Researcher: The target is a type II toxin-antitoxin system RelE/ParE family toxin.

Target sequence: MGYTTRFTPAAQREMLKIPRPDAVRILHRLTDLQKAMDAGDTSAFDIKALQGHSSRLRLRVADYRVVYTVEDGRLIVWVLAVGNRRDIYRQIP

Starting nanobody: QLQLVESGGGLVQAGGSMRLSCAASRNEDFISMGWHRQAPGKQRELVAKIASRTTNYADSVKGRFTISRDNTKNTVYLQMNSLKVEDTAVYYCAAFVRSTGRFYWGQGTQVTVSS

The two are predicted to dock like this:
């Protein structure tokens, strides 16, 4: 029906390493993104399409970068990273 | 500039059928395409969407509506059968484009179901 979010095992481990208030903020923002995807309007989100892999999108939440793909009605979170380093995007297969 | 153009709307008797079409003005890598509707006084709601391997439907239309896609024509269709008065709405085509990470919308087409 609506979009759901899944974390890869690696992304889930990254979520457990960060301060809990930050993790809660990211989870709330991803829930809001699901609703925005259902409504067809993600203009309130800081999203960019990443070069090199045509399916990768990056959501910024405060100091964090959430790299995800959209697969058959699911948001699949591949990487959670801190900061603006471009080499973090090469961790995705 | 990418444009989505709906066609096929109009007036139909309850129990009847109607087919909506939505054509894209350019080839794009569409992650998904779909139909939303907005009835008078209601929020816009998702009706159906299609991605590479899945389709999804609102519970209110399951078994009556079928979404399909013709990639050779960059067109998505909505076959609406067993129409009910409560299906009356403006129907909008929407697509999510990989290269921009954005949604694009058509202008909408009115579907009116009379009893």
């Amino acid at each position: 029906m609506g979009y759901t979010t899944r974390f890869t095992p690696a992304a889930q481990r990254e979520m457990l390493k960060i301060p809990r208030p930050d993790a809660v903020r990211i989870l709330h923002r991803l829930t809001d993104l699901q609703k925005a995807m259902d409504a067809g309007d993600t203009s309130a989100f800081d999203i960019k399409a990443l070069q090199g892999h045509s399916s990768r999108l990056r959501l910024r939440v405060a100091d964090y970068r959430v790299v995800y793909t959209v697969e058959d009605g699911r948001l699949i979170v591949w990487v959670l990273a801190v900061g603006n380093r471009r080499d973090i995007y090469r961790q995705i297969p | 500039q990418l444009q989505l153009v709906e066609s096929g709307g109009g007036l139909v008797q309850a129990g009847g059928s109607m087919r909506l079409s939505c054509a894209a003005s350019r080839n794009e890598d569409f992650i998904s395409m779909g139909w939303h509707r907005q009835a008078p006084g209601k929020q816009r709601e998702l009706v159906a969407k299609i991605a590479s391997r899945t389709t999804n439907y609102a519970d209110s239309v399951k078994g009556r509506f079928t979404i399909s896609r013709d990639n050779t024509k960059n067109t998505v269709y909505l076959q609406m059968n067993s129409l009910k008065v409560e299906d009356t709405a403006v129907y909008y085509c929407a697509a999510f484009v990989r290269s921009t990470g954005r949604f694009y919308w058509g202008q909408g087409t009115q579907v009116t179901v009379s009893s």

Modeller: The structures and changes in binding described here are computed, not measured.

Researcher: Numbering each chain sequentially, should I expect the binder substitutions D29->Y/R53->D to leave binding intact, or change it?

Modeller: Expect a change for the worse. Position 29 has no steady contact either way, but CDR2 position 53 loses its backbone hydrogen bond to target D72. The new aspartate may repel that acidic residue.

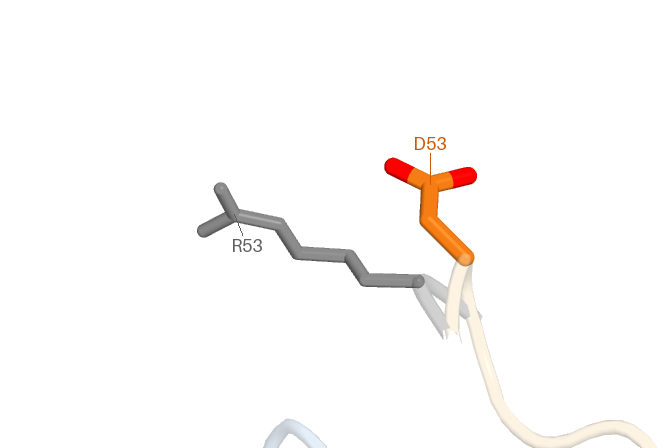
R53->D, with the parent overlaid on the new pose and no target residue near enough to draw; close-ups show old side chains gray, new ones orange and target residues blue. Here and below, any dashes link polar atoms that lie close in one sampled model; a bond that most other predictions lack is treated as absent in the text.

Researcher: Does G101->K strengthen binding?

Modeller: No, predicted binding gets much weaker. This CDR3 glycine grazes target T42, I47, A49 and L57, and the candidate cannot be placed reliably. A long, charged side chain probably fits that largely nonpolar patch poorly.

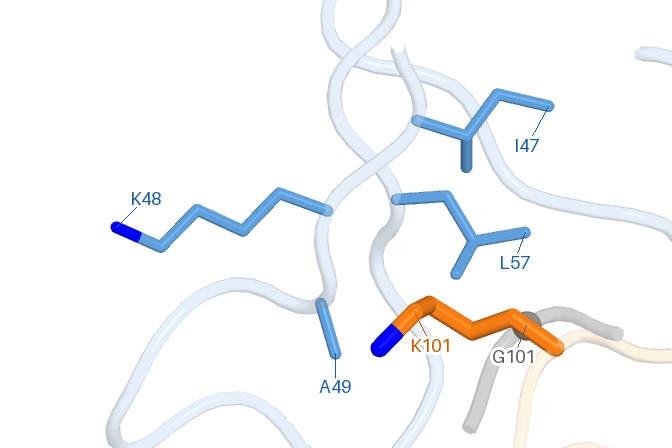
G101->K beside target I47, K48, A49 and L57.

Researcher: I only have budget for improvements. Does Y57->R/R98->K/F103->D qualify?

Modeller: It doesn't; predicted binding falls sharply, with no dependable pose. In the parent, Y57 brushes target M1, R98 rests against target S55, and F103 covers target M37, G40 and T42. Trading that ring for a charge is a plausible cause, though not isolated here.

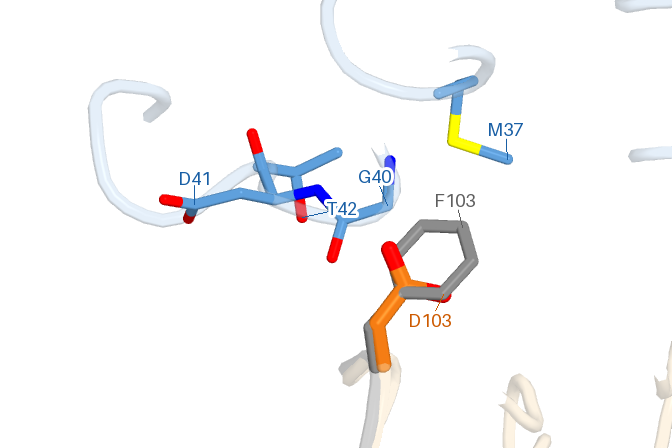
F103->D, overlaid on the parent's pose, with target M37, G40 and T42.

Researcher: Would N56->F/F103->L change binding?

Modeller: It is predicted to be much worse, and its placement is uncertain. Binder N56 only skims target M1. Leucine keeps position 103 hydrophobic but may lack the broad face needed to cover target M37, G40 and T42.

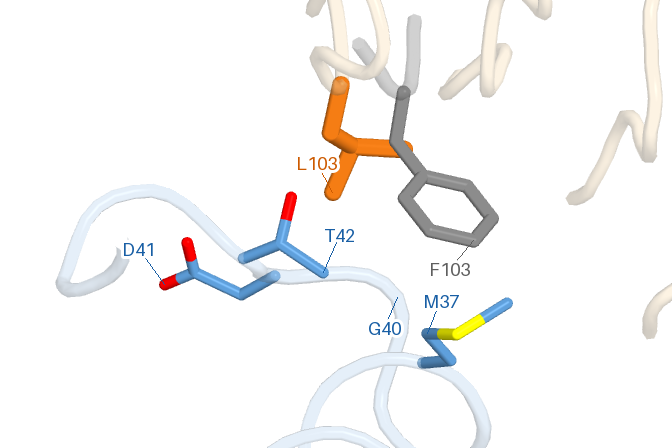
F103->L near target M37, G40 and T42.

Researcher: Does S32->M/K49->R/F96->I tighten binding?

Modeller: No, modelled binding weakens. In the parent, S32 and K49 lightly touch target Y3, with K49 also near target M1, while F96 lies against target M37 and L57. Losing the ring may cost packing, but without a trustworthy pose the cause stays open.

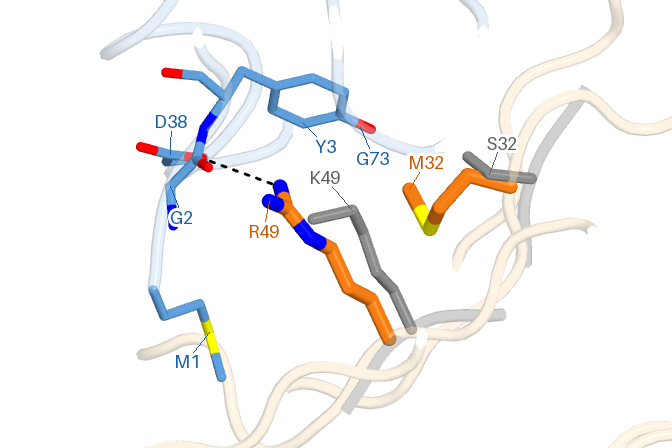
K49->R and S32->M with target M1, Y3, D38 and G73.

Researcher: Does I31->Y earn a place in my budget?

Modeller: It doesn't; predicted binding is flat. This CDR1 tyrosine keeps isoleucine's contact with target V70, adding packing against target Y3 and a hydrogen bond to the target's G73 backbone. However, binder R53 loses its backbone bond to target D72, and binder F96 leaves target L57, perhaps cancelling the gains.

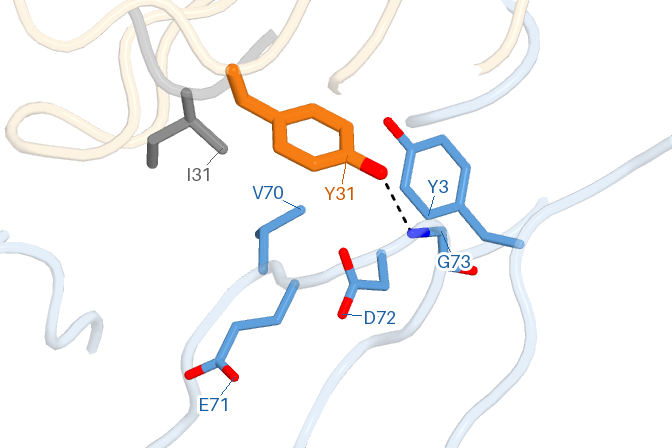
I31->Y among target Y3, V70, D72 and G73.

Researcher: Should F103->K leave binding intact?

Modeller: No, expect a large loss, with no credible pose. This lone substitution shows that position 103 matters to the prediction. A flexible, charged lysine presumably cannot replace a ring lying across target M37, G40 and T42.

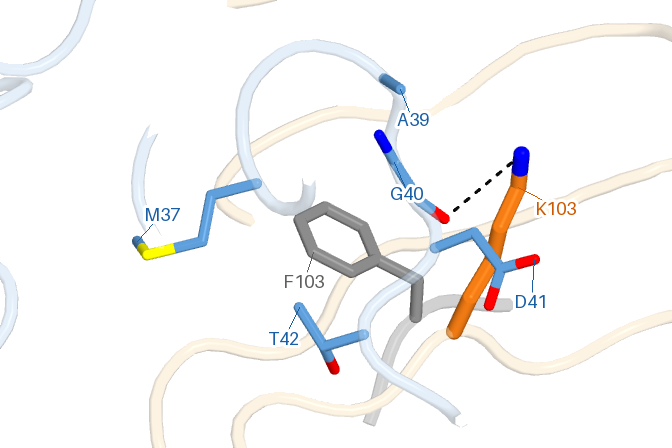
F103->K beside target M37, G40 and T42.

Researcher: Does A51->K/A58->M/R98->Y strengthen binding?

Modeller: No, computed binding is far weaker. The parent's A51 and A58 sit at the edges of target D72 and M1 respectively, and its R98 leans on target S55. Added bulk might crowd the interface, but the pose is too uncertain to tell.

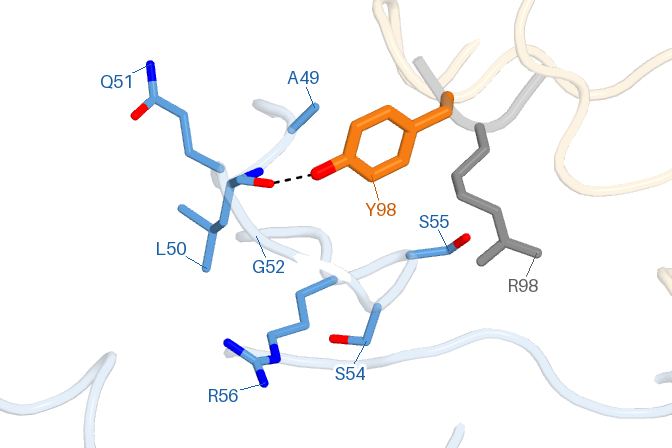
R98->Y near target A49, Q51, S55 and R56.

Researcher: Does I31->Y/S32->E/K49->R qualify as an improvement?

Modeller: It qualifies; predicted binding rises, and this candidate becomes the parent. Binder Y31 retains packing against target V70 and hydrogen-bonds to the target backbone at D72 and G73. Two marginal binder positions now engage: E32 hydrogen-bonds to target Y3, while R49 packs against that tyrosine, bonds to the target's M1 backbone and forms a salt bridge with target D38. Binder R53 again loses its backbone bond to target D72, and binder F96 its contact with target L57.

I31->Y alone was neutral, and K49->R appeared in a weaker candidate. The longer polar side chains may work together, but none can be credited individually.

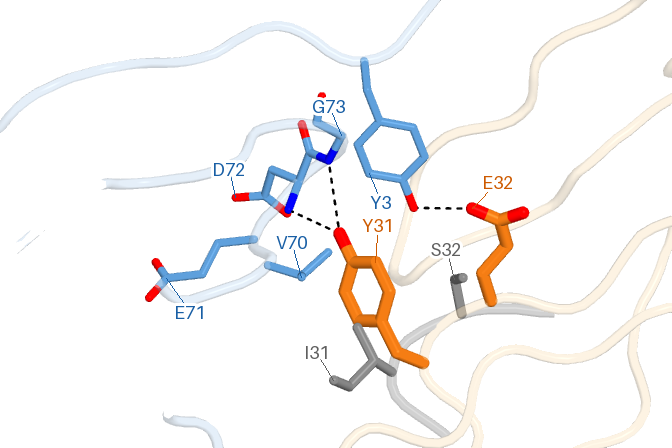
I31->Y and S32->E with target Y3, V70, D72 and G73.

Researcher: Should I expect F103->W to change binding?

Modeller: Yes, for the better in the prediction, so it is carried forward. Tryptophan covers the same target residues, M37, G40 and T42, and its larger ring probably does so more fully. The gain comes despite binder R49 losing its bond to target M1 and its packing against target Y3.

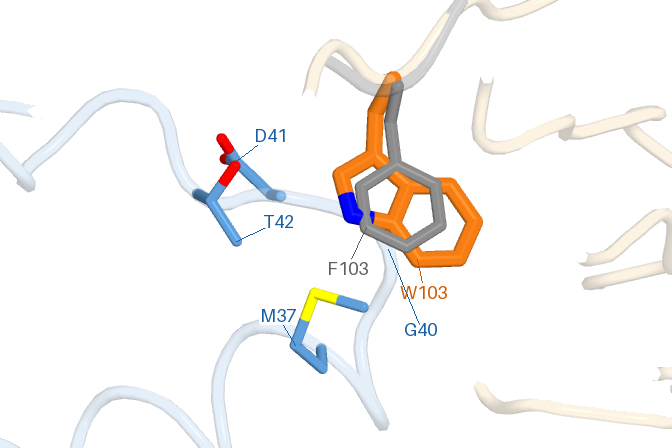
F103->W beside target M37, G40 and T42.

Researcher: Does Y31->K/R49->L/G101->F make binding stronger?

Modeller: No, it is predicted to be far weaker, without a settled pose. The parent's Y31 engages target Y3, V70, D72 and G73, while its R49 now only brushes target M1 and Y3. Binder G101, close to target T42 and L57, may have no more room for phenylalanine than for lysine.

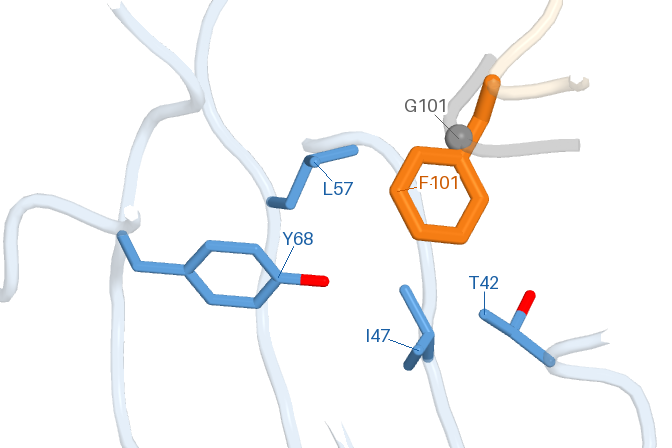
G101->F among target T42, I47, L57 and Y68.

Researcher: Is S52->T/R53->H worth funding?

Modeller: No; computed binding stays level, so the parent stands. Neither residue at 52 makes a steady contact. Histidine replaces arginine's salt bridge to target D72 with a glancing touch, suggesting that the bridge is dispensable.

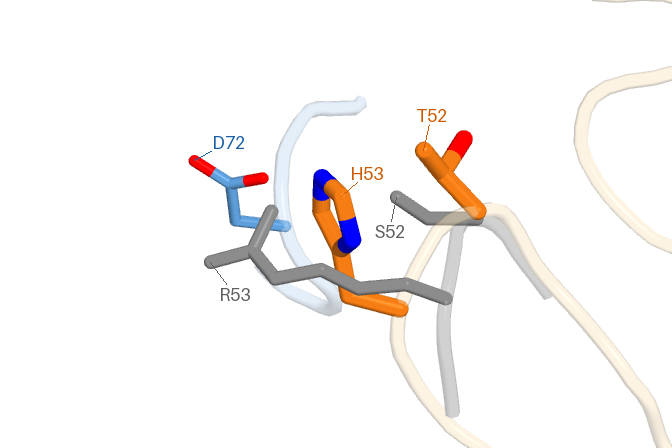
R53->H and S52->T with target D72.

Researcher: Would T100->N/G101->D/W103->R preserve binding or alter it?

Modeller: Expect it to worsen greatly; no reliable pose emerges. The parent's T100 and G101 both skim target L57, and its W103 covers target M37, G40 and T42. Charges probably suit this nonpolar surface poorly.

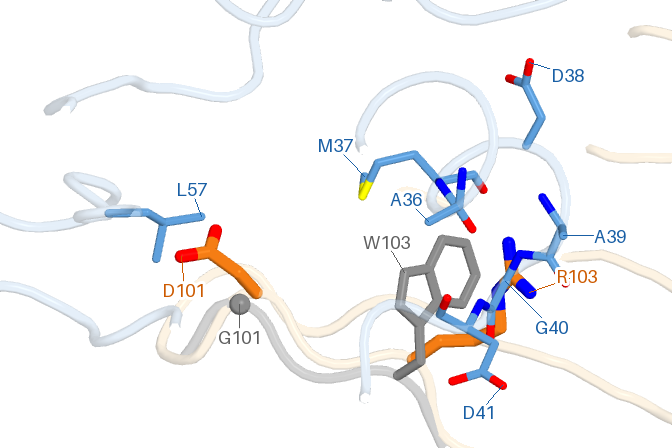
W103->R and G101->D, overlaid on the parent's pose, with target M37, D38, G40 and L57.

Researcher: Does N56->M/R98->E/W103->K strengthen binding?

Modeller: No, predicted binding drops steeply, and the new contacts are uncertain. In the parent, N56 packs against target M1 and R98 against target S55. Lysine at 103 was already damaging alone, so losing the ring over target M37 may be explanation enough.

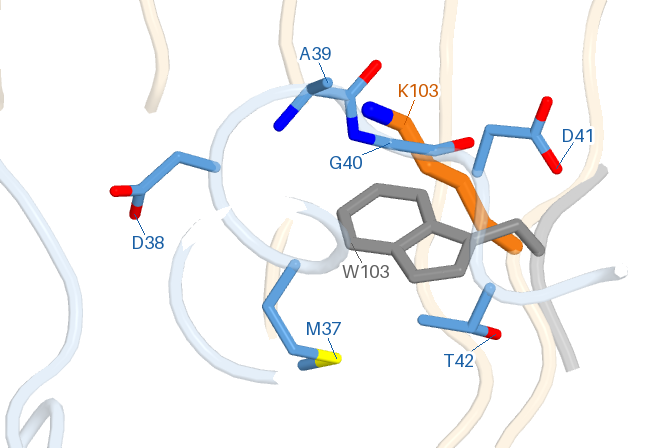
W103->K, overlaid on the parent's pose, near target M37, G40 and T42.

Researcher: Does R49->L/R53->Y/W103->Y make the budget?

Modeller: It doesn't; modelled binding is far lower, with no convincing placement. It replaces the arginine near target M1 and Y3, the arginine paired with target D72, and the tryptophan over target M37. Tyrosine's hydroxyl may be unwelcome at 103, but the other substitutions could be responsible.

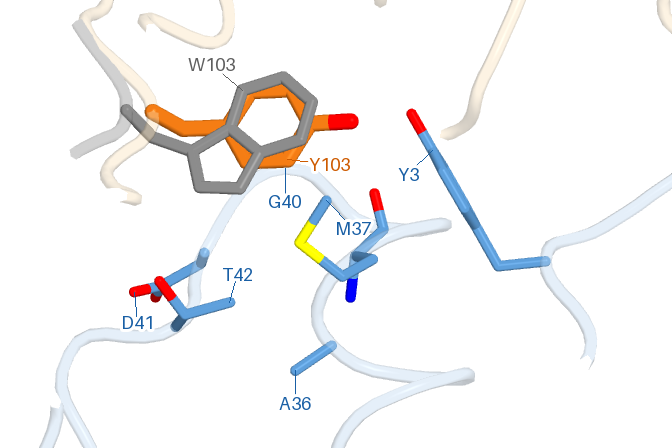
W103->Y, overlaid on the parent's pose, with target Y3, M37, G40 and T42.

Researcher: Should I expect E28->D/D29->N to leave binding intact, or change it?

Modeller: Expect a change for the better, making this the parent. Neither new residue contacts the target steadily, and the old D29 only grazed target S55, so direct contacts don't explain it. The CDR1 loop may settle differently: binder E32 gains hydrogen bonds to the target backbone at D72 and G73, while binder Y31 gives up target Y3, V70 and D72. Binder R49 also regains its packing against target Y3.

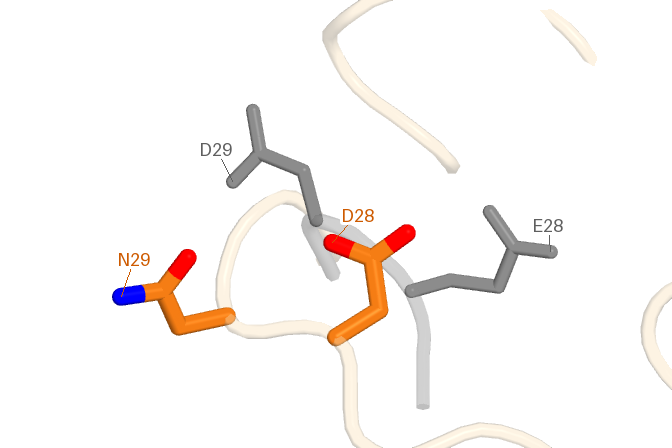
D29->N and E28->D, with the parent overlaid on the new pose and no target residue near enough to draw.

Researcher: Does A51->S/F96->L/W103->F strengthen binding?

Modeller: No, predicted binding weakens. Position 51 trades packing against target D72 for a hydrogen bond, position 96 keeps target V70 but loses M37, and position 103 meets the same partners with a smaller ring. Binder Y31 picks up target S55 and L57, but binder E32 and S52 lose bonds to target D72, and binder H36 leaves target A39. Undoing the favorable tryptophan substitution probably contributes.

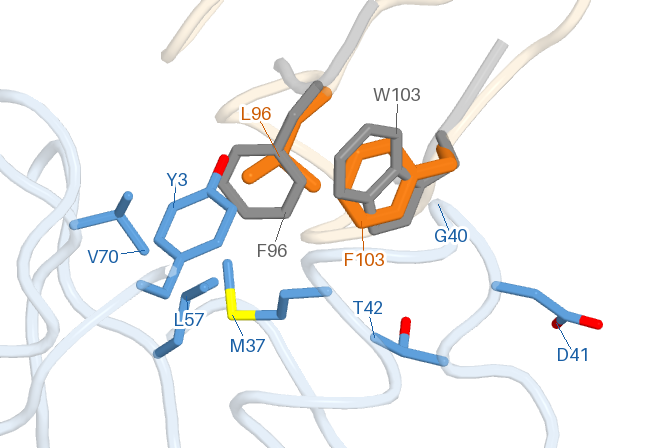
W103->F and F96->L with target M37, G40, T42, L57 and V70.

Researcher: Which design is best overall?

Modeller: The one carrying E28->D/D29->N/I31->Y/S32->E/K49->R/F103->W, which has a confidently modelled interface and is predicted to bind far better than the starting nanobody.

Its sequence: QLQLVESGGGLVQAGGSMRLSCAASRNDNFYEMGWHRQAPGKQRELVARIASRTTNYADSVKGRFTISRDNTKNTVYLQMNSLKVEDTAVYYCAAFVRSTGRWYWGQGTQVTVSS

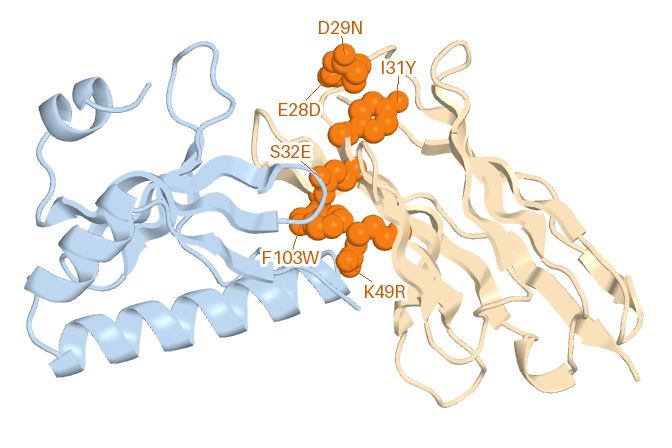
The final complex, with the target pale blue, the binder pale orange and side chains that differ from the start as orange spheres.

Researcher: What does this target want from a binder?

Modeller: The predictions favor a broad aromatic ring at binder position 103, preferably tryptophan, over target M37, G40 and T42. Other rings flank it: binder F96 on target M37 and V70, and framework W105 on target G40.

They also favor polar partners around target Y3, D72 and G73. Binder E32 hydrogen-bonds to all three, binder R49 lies against the tyrosine, and binder residues 51 to 54 hold the aspartate through packing and hydrogen bonds, apparently without needing a salt bridge.

Avoid lysine at binder positions 101 and 103. With less certainty, since those substitutions came in groups, the predictions also favor keeping glycine at 101 and phenylalanine at 96, and avoiding leucine or other charges at 103 and an acid at 53.